Designing a minibinder against an Actinomycetes ester cyclase

A lone phenylalanine sits among leucines and valines at this site on an ester cyclase from Actinomycetes. Around it lie the start of the target chain, several strands and loops rich in aspartate. The binder is a 75-residue miniprotein. All structures and outcomes here are computed predictions, and none is a laboratory measurement.

Target sequence: MARLVRAGELEVSGEDQAEAATYFDTEKFRFHGADGFESDFAGLTAYFASVREAFDDRAIRRGIVVAEDDHLACQTWIEGTFAREFTQSPVGPLPPNGKRVVFDLINIFRFDDRGRLVEEWVRNDSRSLLRQLGAEGS

Starting binder: MTPEERAKIEREAREQAERVLAAARRAAEKGSPSGGHVVRDMLAMYASSNTPEAVERFREILEERGLDLSRYDFP

The binder's second helix runs across the site, while its first helix reaches target Val65, Glu68 and Asp69. Every replacement is in the binder. Each variant is built from and compared with the reference, the best design up to that point.

The first variant changes serine 34 to alanine, in the second helix, where the serine rests against target Asp70. The modelled interaction gets stronger, and this becomes the reference. Ala34 keeps the same contact, so the gain may come from alanine's greater preference for a helix.

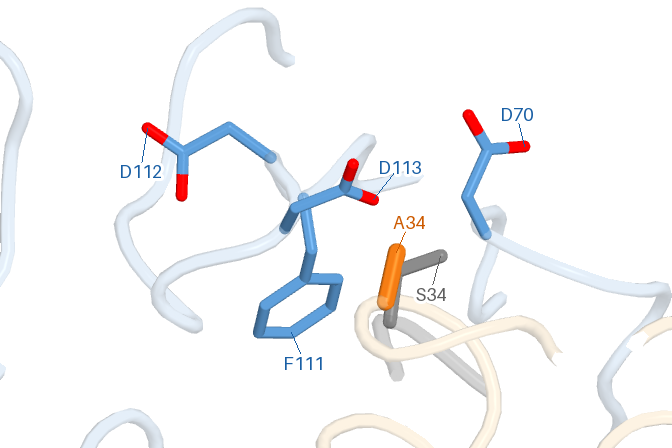
Serine 34 to alanine near target Asp70 and Asp113, with the old side chain gray, the new one orange and target residues blue. Only one of the repeated predictions is pictured each time, with dashes for its possible hydrogen bonds; the text follows the consensus of the predictions, so the two can differ.

Methionine 45 to arginine alters a second-helix residue nestled among target Leu4, Val5, Arg62, Val65, Leu72 and Cys74. The predicted effect is strongly negative. The binder no longer has a reliable placement, probably because a positive charge is poorly suited to a mostly nonpolar pocket bordered by another arginine.

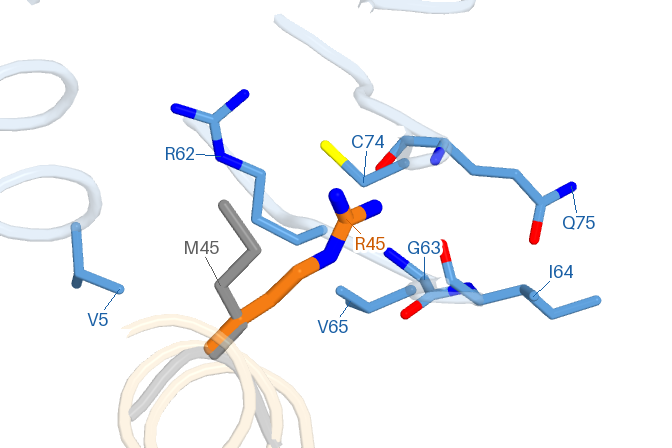
Methionine 45 to arginine, overlaid on the reference, with target Val5, Arg62, Val65 and Cys74.

Alanine 34 to glycine is paired with arginine 40 to histidine. Ala34 touches target Asp70, and Arg40, further along the helix, lies near the like charge of target Arg3. The pair underperforms badly in silico, and its position on the target is uncertain. Glycine may loosen the helix, although the histidine could also be responsible.

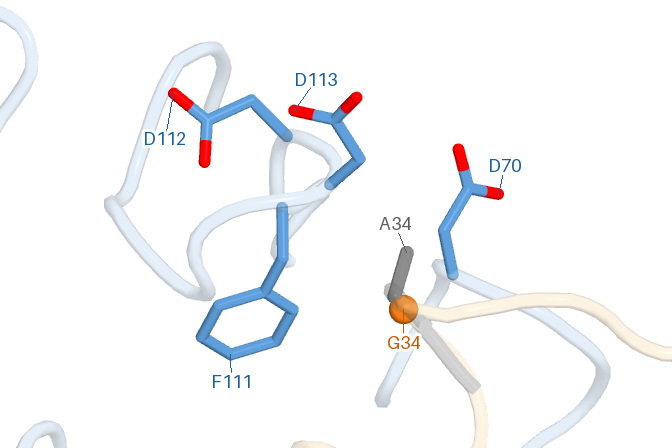
Alanine 34 to glycine beside target Asp70, Phe111 and Asp113.

Alanine 44 to serine adds a hydroxyl where the second helix meets target Ala2. The modelled interaction is essentially unchanged, and the reference keeps alanine. Ser44 makes the same contact, suggesting that either small side chain fits.

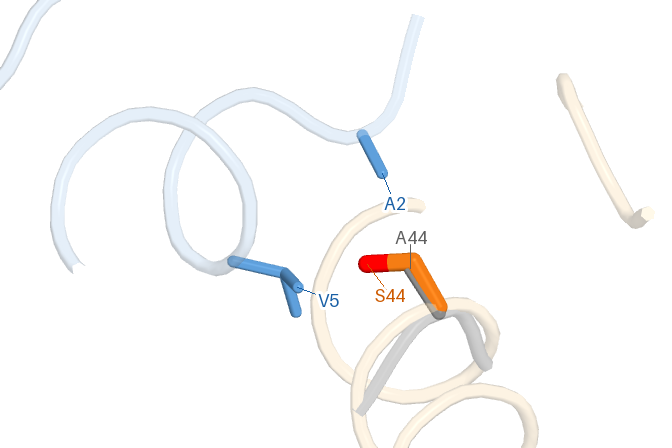
Alanine 44 to serine with target Ala2 and Val5.

Aspartate 41 to asparagine comes with methionine 45 to leucine. Asp41 hydrogen bonds to the backbone of target Arg3 and Leu4 and lies against Leu4 and Phe111, while Met45 occupies the neighbouring pocket. This variant outperforms the reference in silico by a wide margin, and both replacements carry forward. Asn41 preserves the aspartate's contacts, and Leu45 retains target Val5, Arg62, Val65 and Leu72 but gives up Leu4 and Cys74. A neutral amide may be easier to bury than a carboxylate, and leucine has less flexibility to lose than methionine, but their contributions cannot be separated.

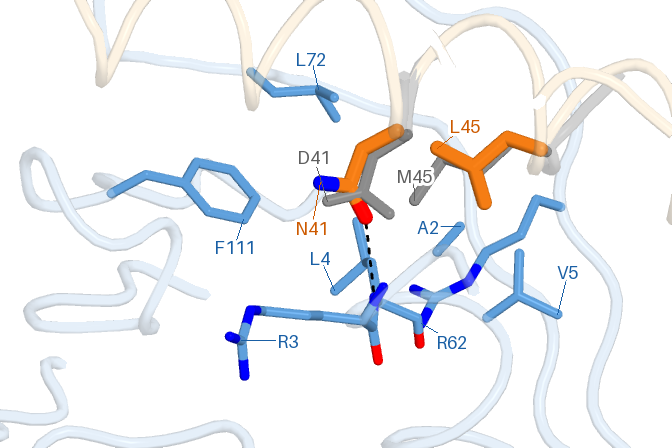
Aspartate 41 to asparagine and methionine 45 to leucine among target Arg3, Leu4, Val5, Leu72 and Phe111.

Asparagine 41 to isoleucine puts a hydrocarbon in place of the amide that bonds to the target backbone at Arg3 and Leu4. The modelled interaction gets much weaker. Ile41 touches target Leu4, Leu72 and Phe111, but its side chain cannot hydrogen bond. Elsewhere, binder Arg26 loses its salt bridge to target Asp69, which gains a bond from binder Ser32. Nonpolar contact seems a poor substitute for satisfying the target backbone.

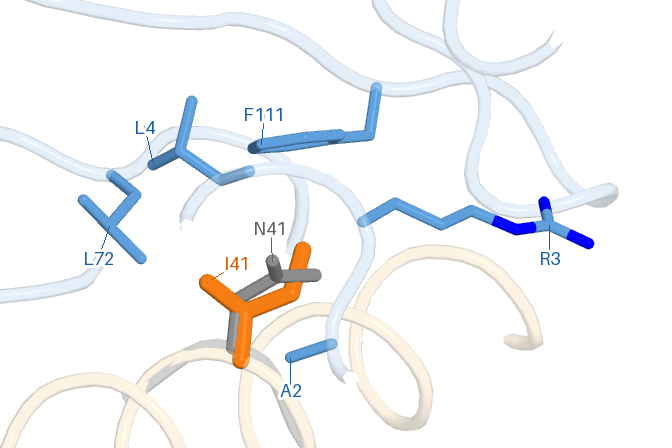
Asparagine 41 to isoleucine with target Arg3, Leu4, Leu72 and Phe111.

Histidine 37 to asparagine accompanies leucine 45 to tryptophan. His37, in the second helix, bonds to the backbone of target Asp113 and leans on Arg114 and Gly115, while Leu45 sits in the pocket by Val65. The predicted effect is neutral, and neither is adopted. Asn37 bonds to the backbone of target Ala2 and Gly115, and Trp45 reaches Leu4 and Cys74 and bonds to the Gly63 backbone. Binder Pro33 and Ala34 lose their hold on target Asp113 and Asp70, so gains and losses may cancel.

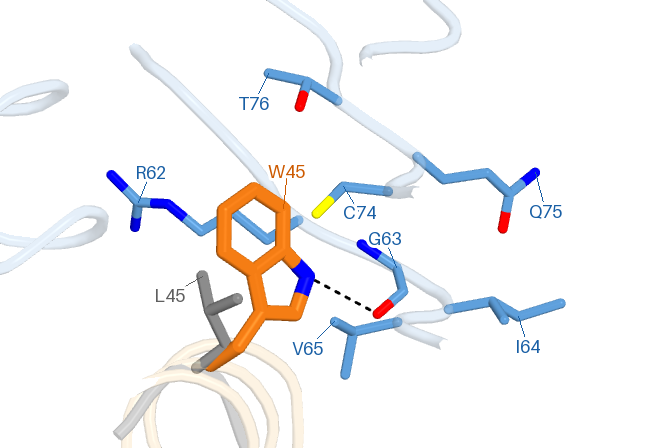
Leucine 45 to tryptophan with target Arg62, Gly63, Val65 and Cys74.

Another variant combines lysine 30 to asparagine, proline 33 to valine, alanine 44 to valine and serine 48 to alanine. Lys30, in the first helix, forms a salt bridge with target Asp69, and the other three, in the second helix, touch target Asp113, Ala2 and Val5 respectively. In silico it underperforms by a long way. Those three contacts persist, but Asn30 offers only a hydrogen bond, and binder Arg19 leaves target Val66 as Met42 meets it. The missing charge pair or the valines' modest helix preference could be to blame.

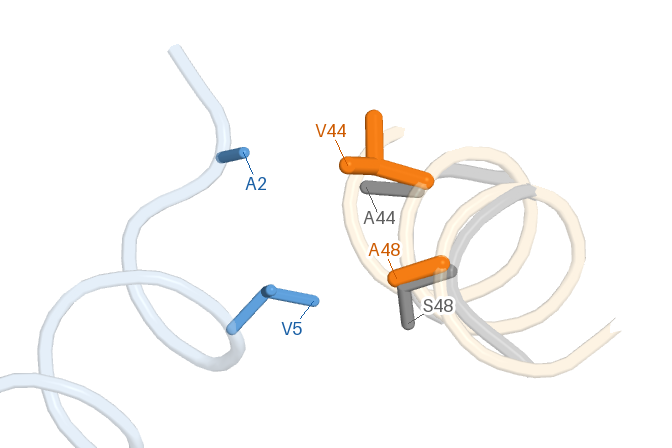
Alanine 44 to valine and serine 48 to alanine beside target Ala2 and Val5.

Methionine 42 to phenylalanine places a ring where the second helix covers target Val65 and Ala67. The modelled interaction holds steady, so methionine stays. Phe42 also reaches target Val66, while binder Lys30 loses some contact with Asp69. The strand apparently has room for a ring without rewarding it.

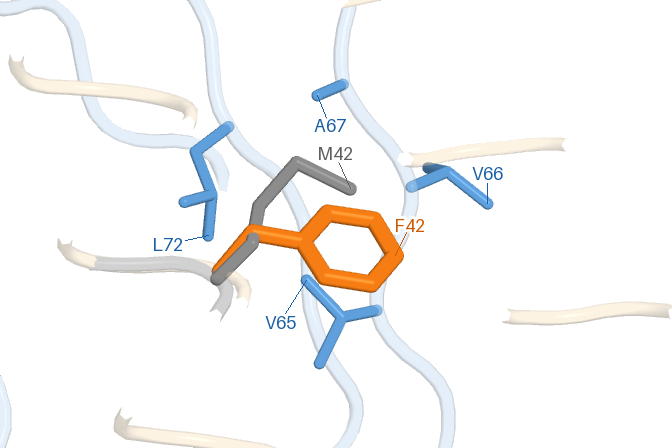
Methionine 42 to phenylalanine over target Val65, Val66 and Ala67.

Glutamine 16 to asparagine shortens a first-helix side chain that hydrogen bonds to the backbone of target Val65. The variant performs about as well in silico and is not taken up. Asn16 has no lasting contact, and binder Ser49 loses its bond to the target Arg62 backbone, so these bonds appear to contribute little.

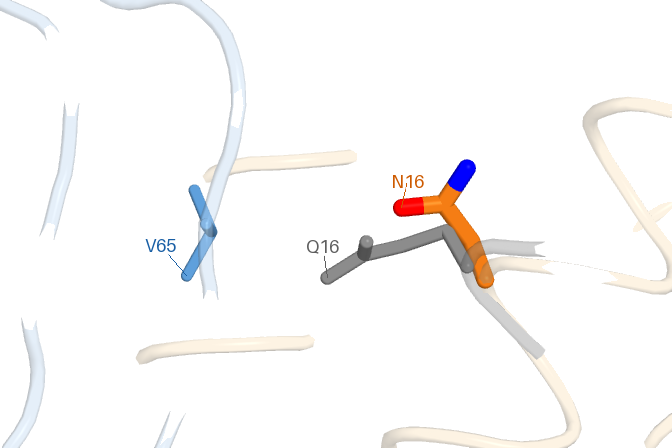
Glutamine 16 to asparagine next to target Val65.

Arginine 19 to methionine and arginine 26 to lysine, in the first helix, join histidine 37 to glutamate and leucine 45 to methionine. Arg19 touches target Val66, Arg26 pairs with Glu68 and Asp69, His37 holds the Asp113 loop and Leu45 fills the pocket. The predicted effect is heavily negative. Met19 and Lys26 keep their partners and Met45 regains target Leu4 and Cys74, but Glu37 turns toward Arg3 and Phe111. Both it and binder Ala34 lack bonds to target Asp113. That rearrangement may be costly, as may the return to methionine, but no replacement is isolated.

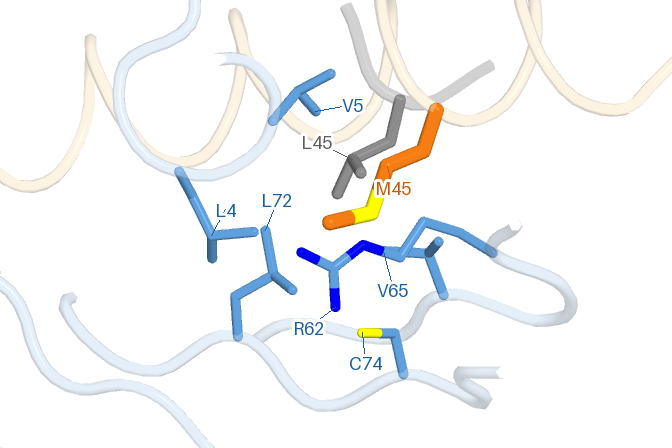
Leucine 45 to methionine among target Leu4, Val5, Val65, Leu72 and Cys74.

Proline 33 to glutamate changes the start of the second helix, which rests on target Asp113. Little changes in the modelled interaction, and proline remains. Glu33 touches the same aspartate despite their like charges, perhaps because its carboxylate can point into solvent.

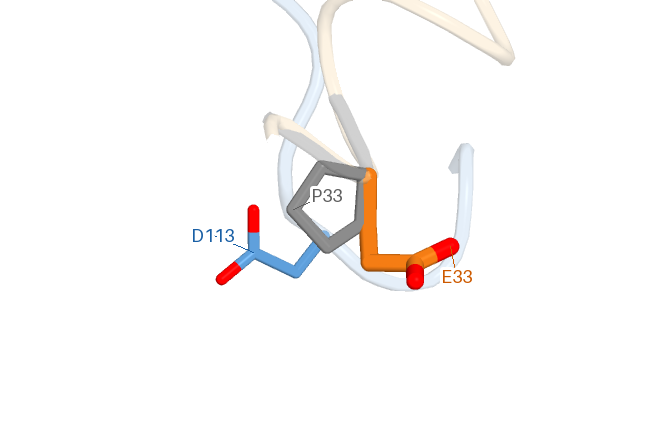
Proline 33 to glutamate beside target Asp113.

Asparagine 41 to aspartate is tried with threonine 51 to proline. Asn41 bonds to the target backbone at Arg3 and Leu4, whereas Thr51 lies in a loop with no regular target partner. The modelled interaction gets weaker. Asp41 keeps the contacts, Pro51 makes none, and binder Arg40 now sits near target Arg3. Burying a charge beside target Leu4 and Phe111 is a plausible cost, though proline could also disturb the loop.

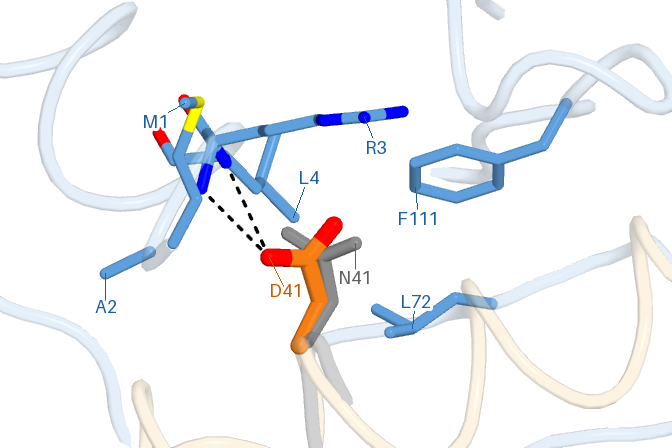
Asparagine 41 to aspartate with target Arg3, Leu4 and Phe111.

Asparagine 41 to aspartate is also combined with alanine 44 to asparagine, changing both the backbone-bonding amide and the residue touching target Ala2. This variant underperforms severely in silico. Asn44 still meets target Ala2, and Asp41 keeps its hydrogen bonds but loses Phe111. Binder Arg26 and Ala34 lose their links to target Asp69 and Asp113, and Arg40 again approaches Arg3. Two setbacks sharing Asp41 suggest that the neutral amide matters.

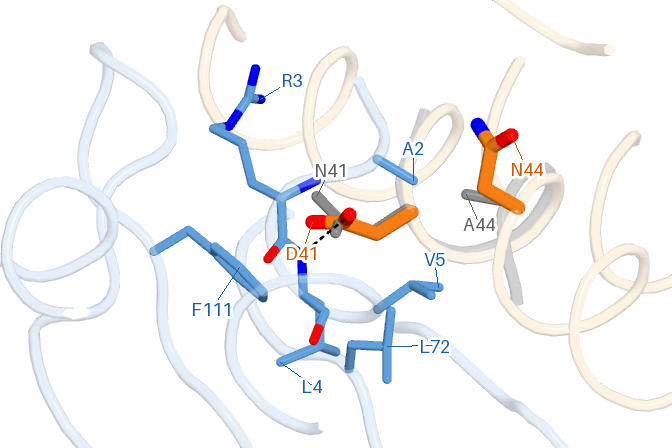
Asparagine 41 to aspartate and alanine 44 to asparagine near target Ala2, Arg3 and Leu4.

Methionine 42 to leucine introduces a branched side chain over target Val65 and Ala67. The predicted effect is negative. Leu42 additionally touches target Leu72, while binder Val38 loses that contact and Ser49 loses its bond to the target Arg62 backbone. Since phenylalanine is tolerated, the difficulty is probably shape, with leucine's branch crowding Val38.

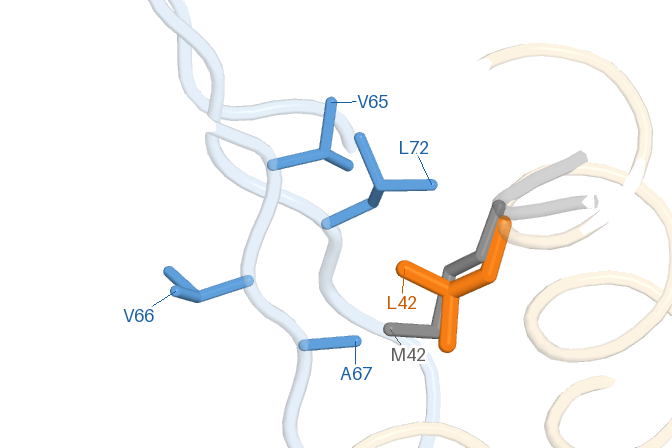
Methionine 42 to leucine with target Val65, Ala67 and Leu72.

Arginine 14 to glutamate, arginine 40 to glutamate, alanine 44 to asparagine and serine 48 to asparagine are made together. Arg14, in the first helix, has no consistent target contact, Arg40 grazes target Ala2, Ala44 rests on Ala2 and Ser48 on Val5. The modelled interaction gets stronger, and all four enter the reference. Glu14 stays clear of the target, Glu40 meets target Met1, Asn44 only brushes Val5, and Asn48 keeps Val5 while adding a hydrogen bond to Glu9. That bond and the removal of positive charge near target Arg3 are plausible contributors, though neither is tested alone.

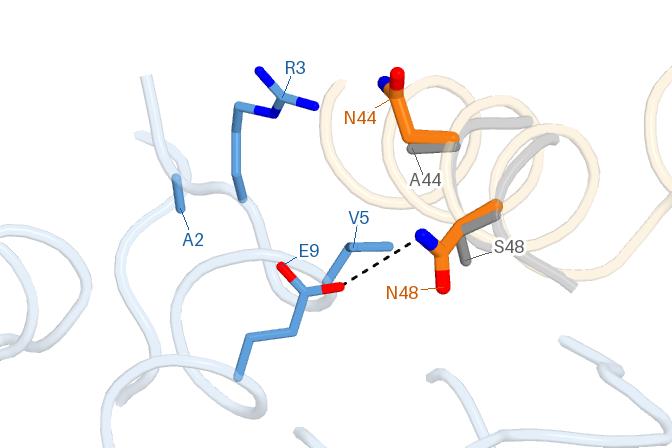
Serine 48 to asparagine and alanine 44 to asparagine with target Ala2, Val5 and Glu9.

Glycine 35 to tyrosine is paired with asparagine 41 to histidine. Gly35, early in the second helix, just grazes target Asp69, and Asn41 now bonds to the Leu4 backbone and touches Phe111. A large negative effect is predicted. No dependable arrangement of the complex emerges, possibly because one or both rings need more room than is available.

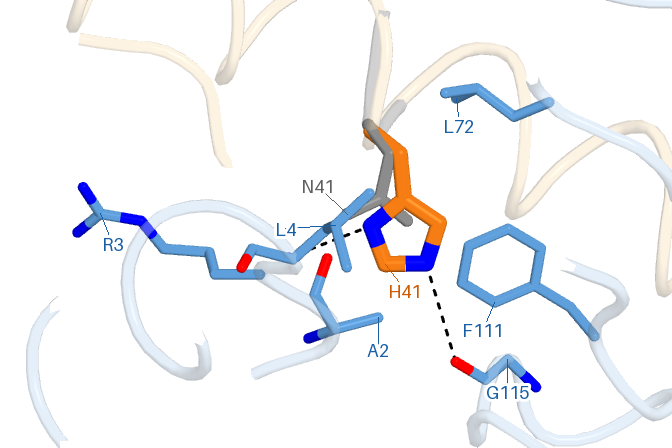
Asparagine 41 to histidine with target Arg3, Leu4 and Phe111.

Histidine 37 to arginine comes with serine 49 to arginine. His37 holds the target loop from Asp113 to Gly115, and Ser49, late in the same helix, lightly touches target Arg62. The pair underperforms in silico. Arg49 bonds to the backbone of target Gly63, while Arg37 keeps Arg114 and Gly115 but loses the Asp113 bond and approaches Arg3. The lost bond and charge repulsion may outweigh the new contact.

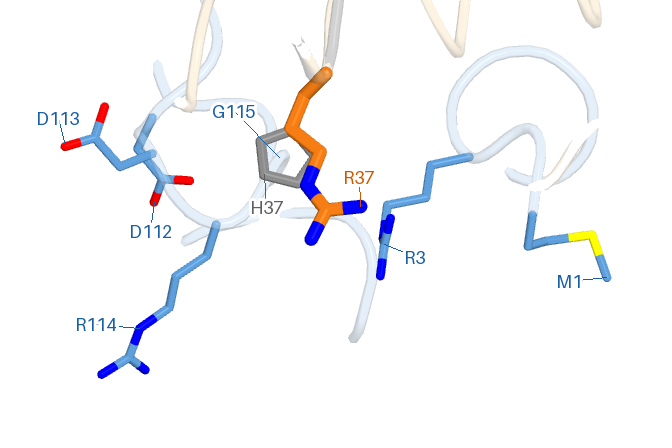
Histidine 37 to arginine with target Arg3, Asp113, Arg114 and Gly115.

The best design overall differs from the start by Glu14, Ala34, Glu40, Asn41, Asn44, Leu45 and Asn48. Its modelled interaction is much stronger, and its interface is predicted with confidence.

Final binder: MTPEERAKIEREAEEQAERVLAAARRAAEKGSPAGGHVVENMLNLYANSNTPEAVERFREILEERGLDLSRYDFP

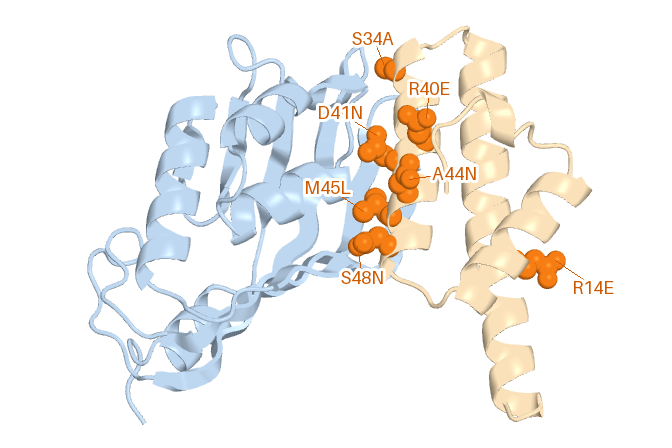
The final complex, with the target pale blue, the binder pale orange and side chains that differ from the start as orange spheres.

The predictions favor a helix with a nonpolar centre and well-placed neutral hydrogen bonding groups. At binder position 41 they favor asparagine, which meets the backbone of target Leu4 beside Phe111. Position 45 suits a nonpolar residue in the pocket by target Val5, Val65 and Leu72, with leucine in the best design. Val38 covers target Leu72 and Phe111, position 42 takes methionine or phenylalanine over Val65 and Ala67, and alanine is preferred to serine at 34.

Around that centre, the best model has binder His37 on the target's Asp113 loop, Arg26 and Lys30 facing the acidic Glu68 and Asp69 region, and Asn48 reaching Glu9. Binder positions 16, 33 and 44 tolerate some change. The predictions argue most directly against arginine at 45, isoleucine at 41 and leucine at 42. With less certainty, because the evidence comes from combined replacements, they also disfavor aspartate or histidine at 41, glycine at 34, bulk at 35 and positive charge near target Arg3.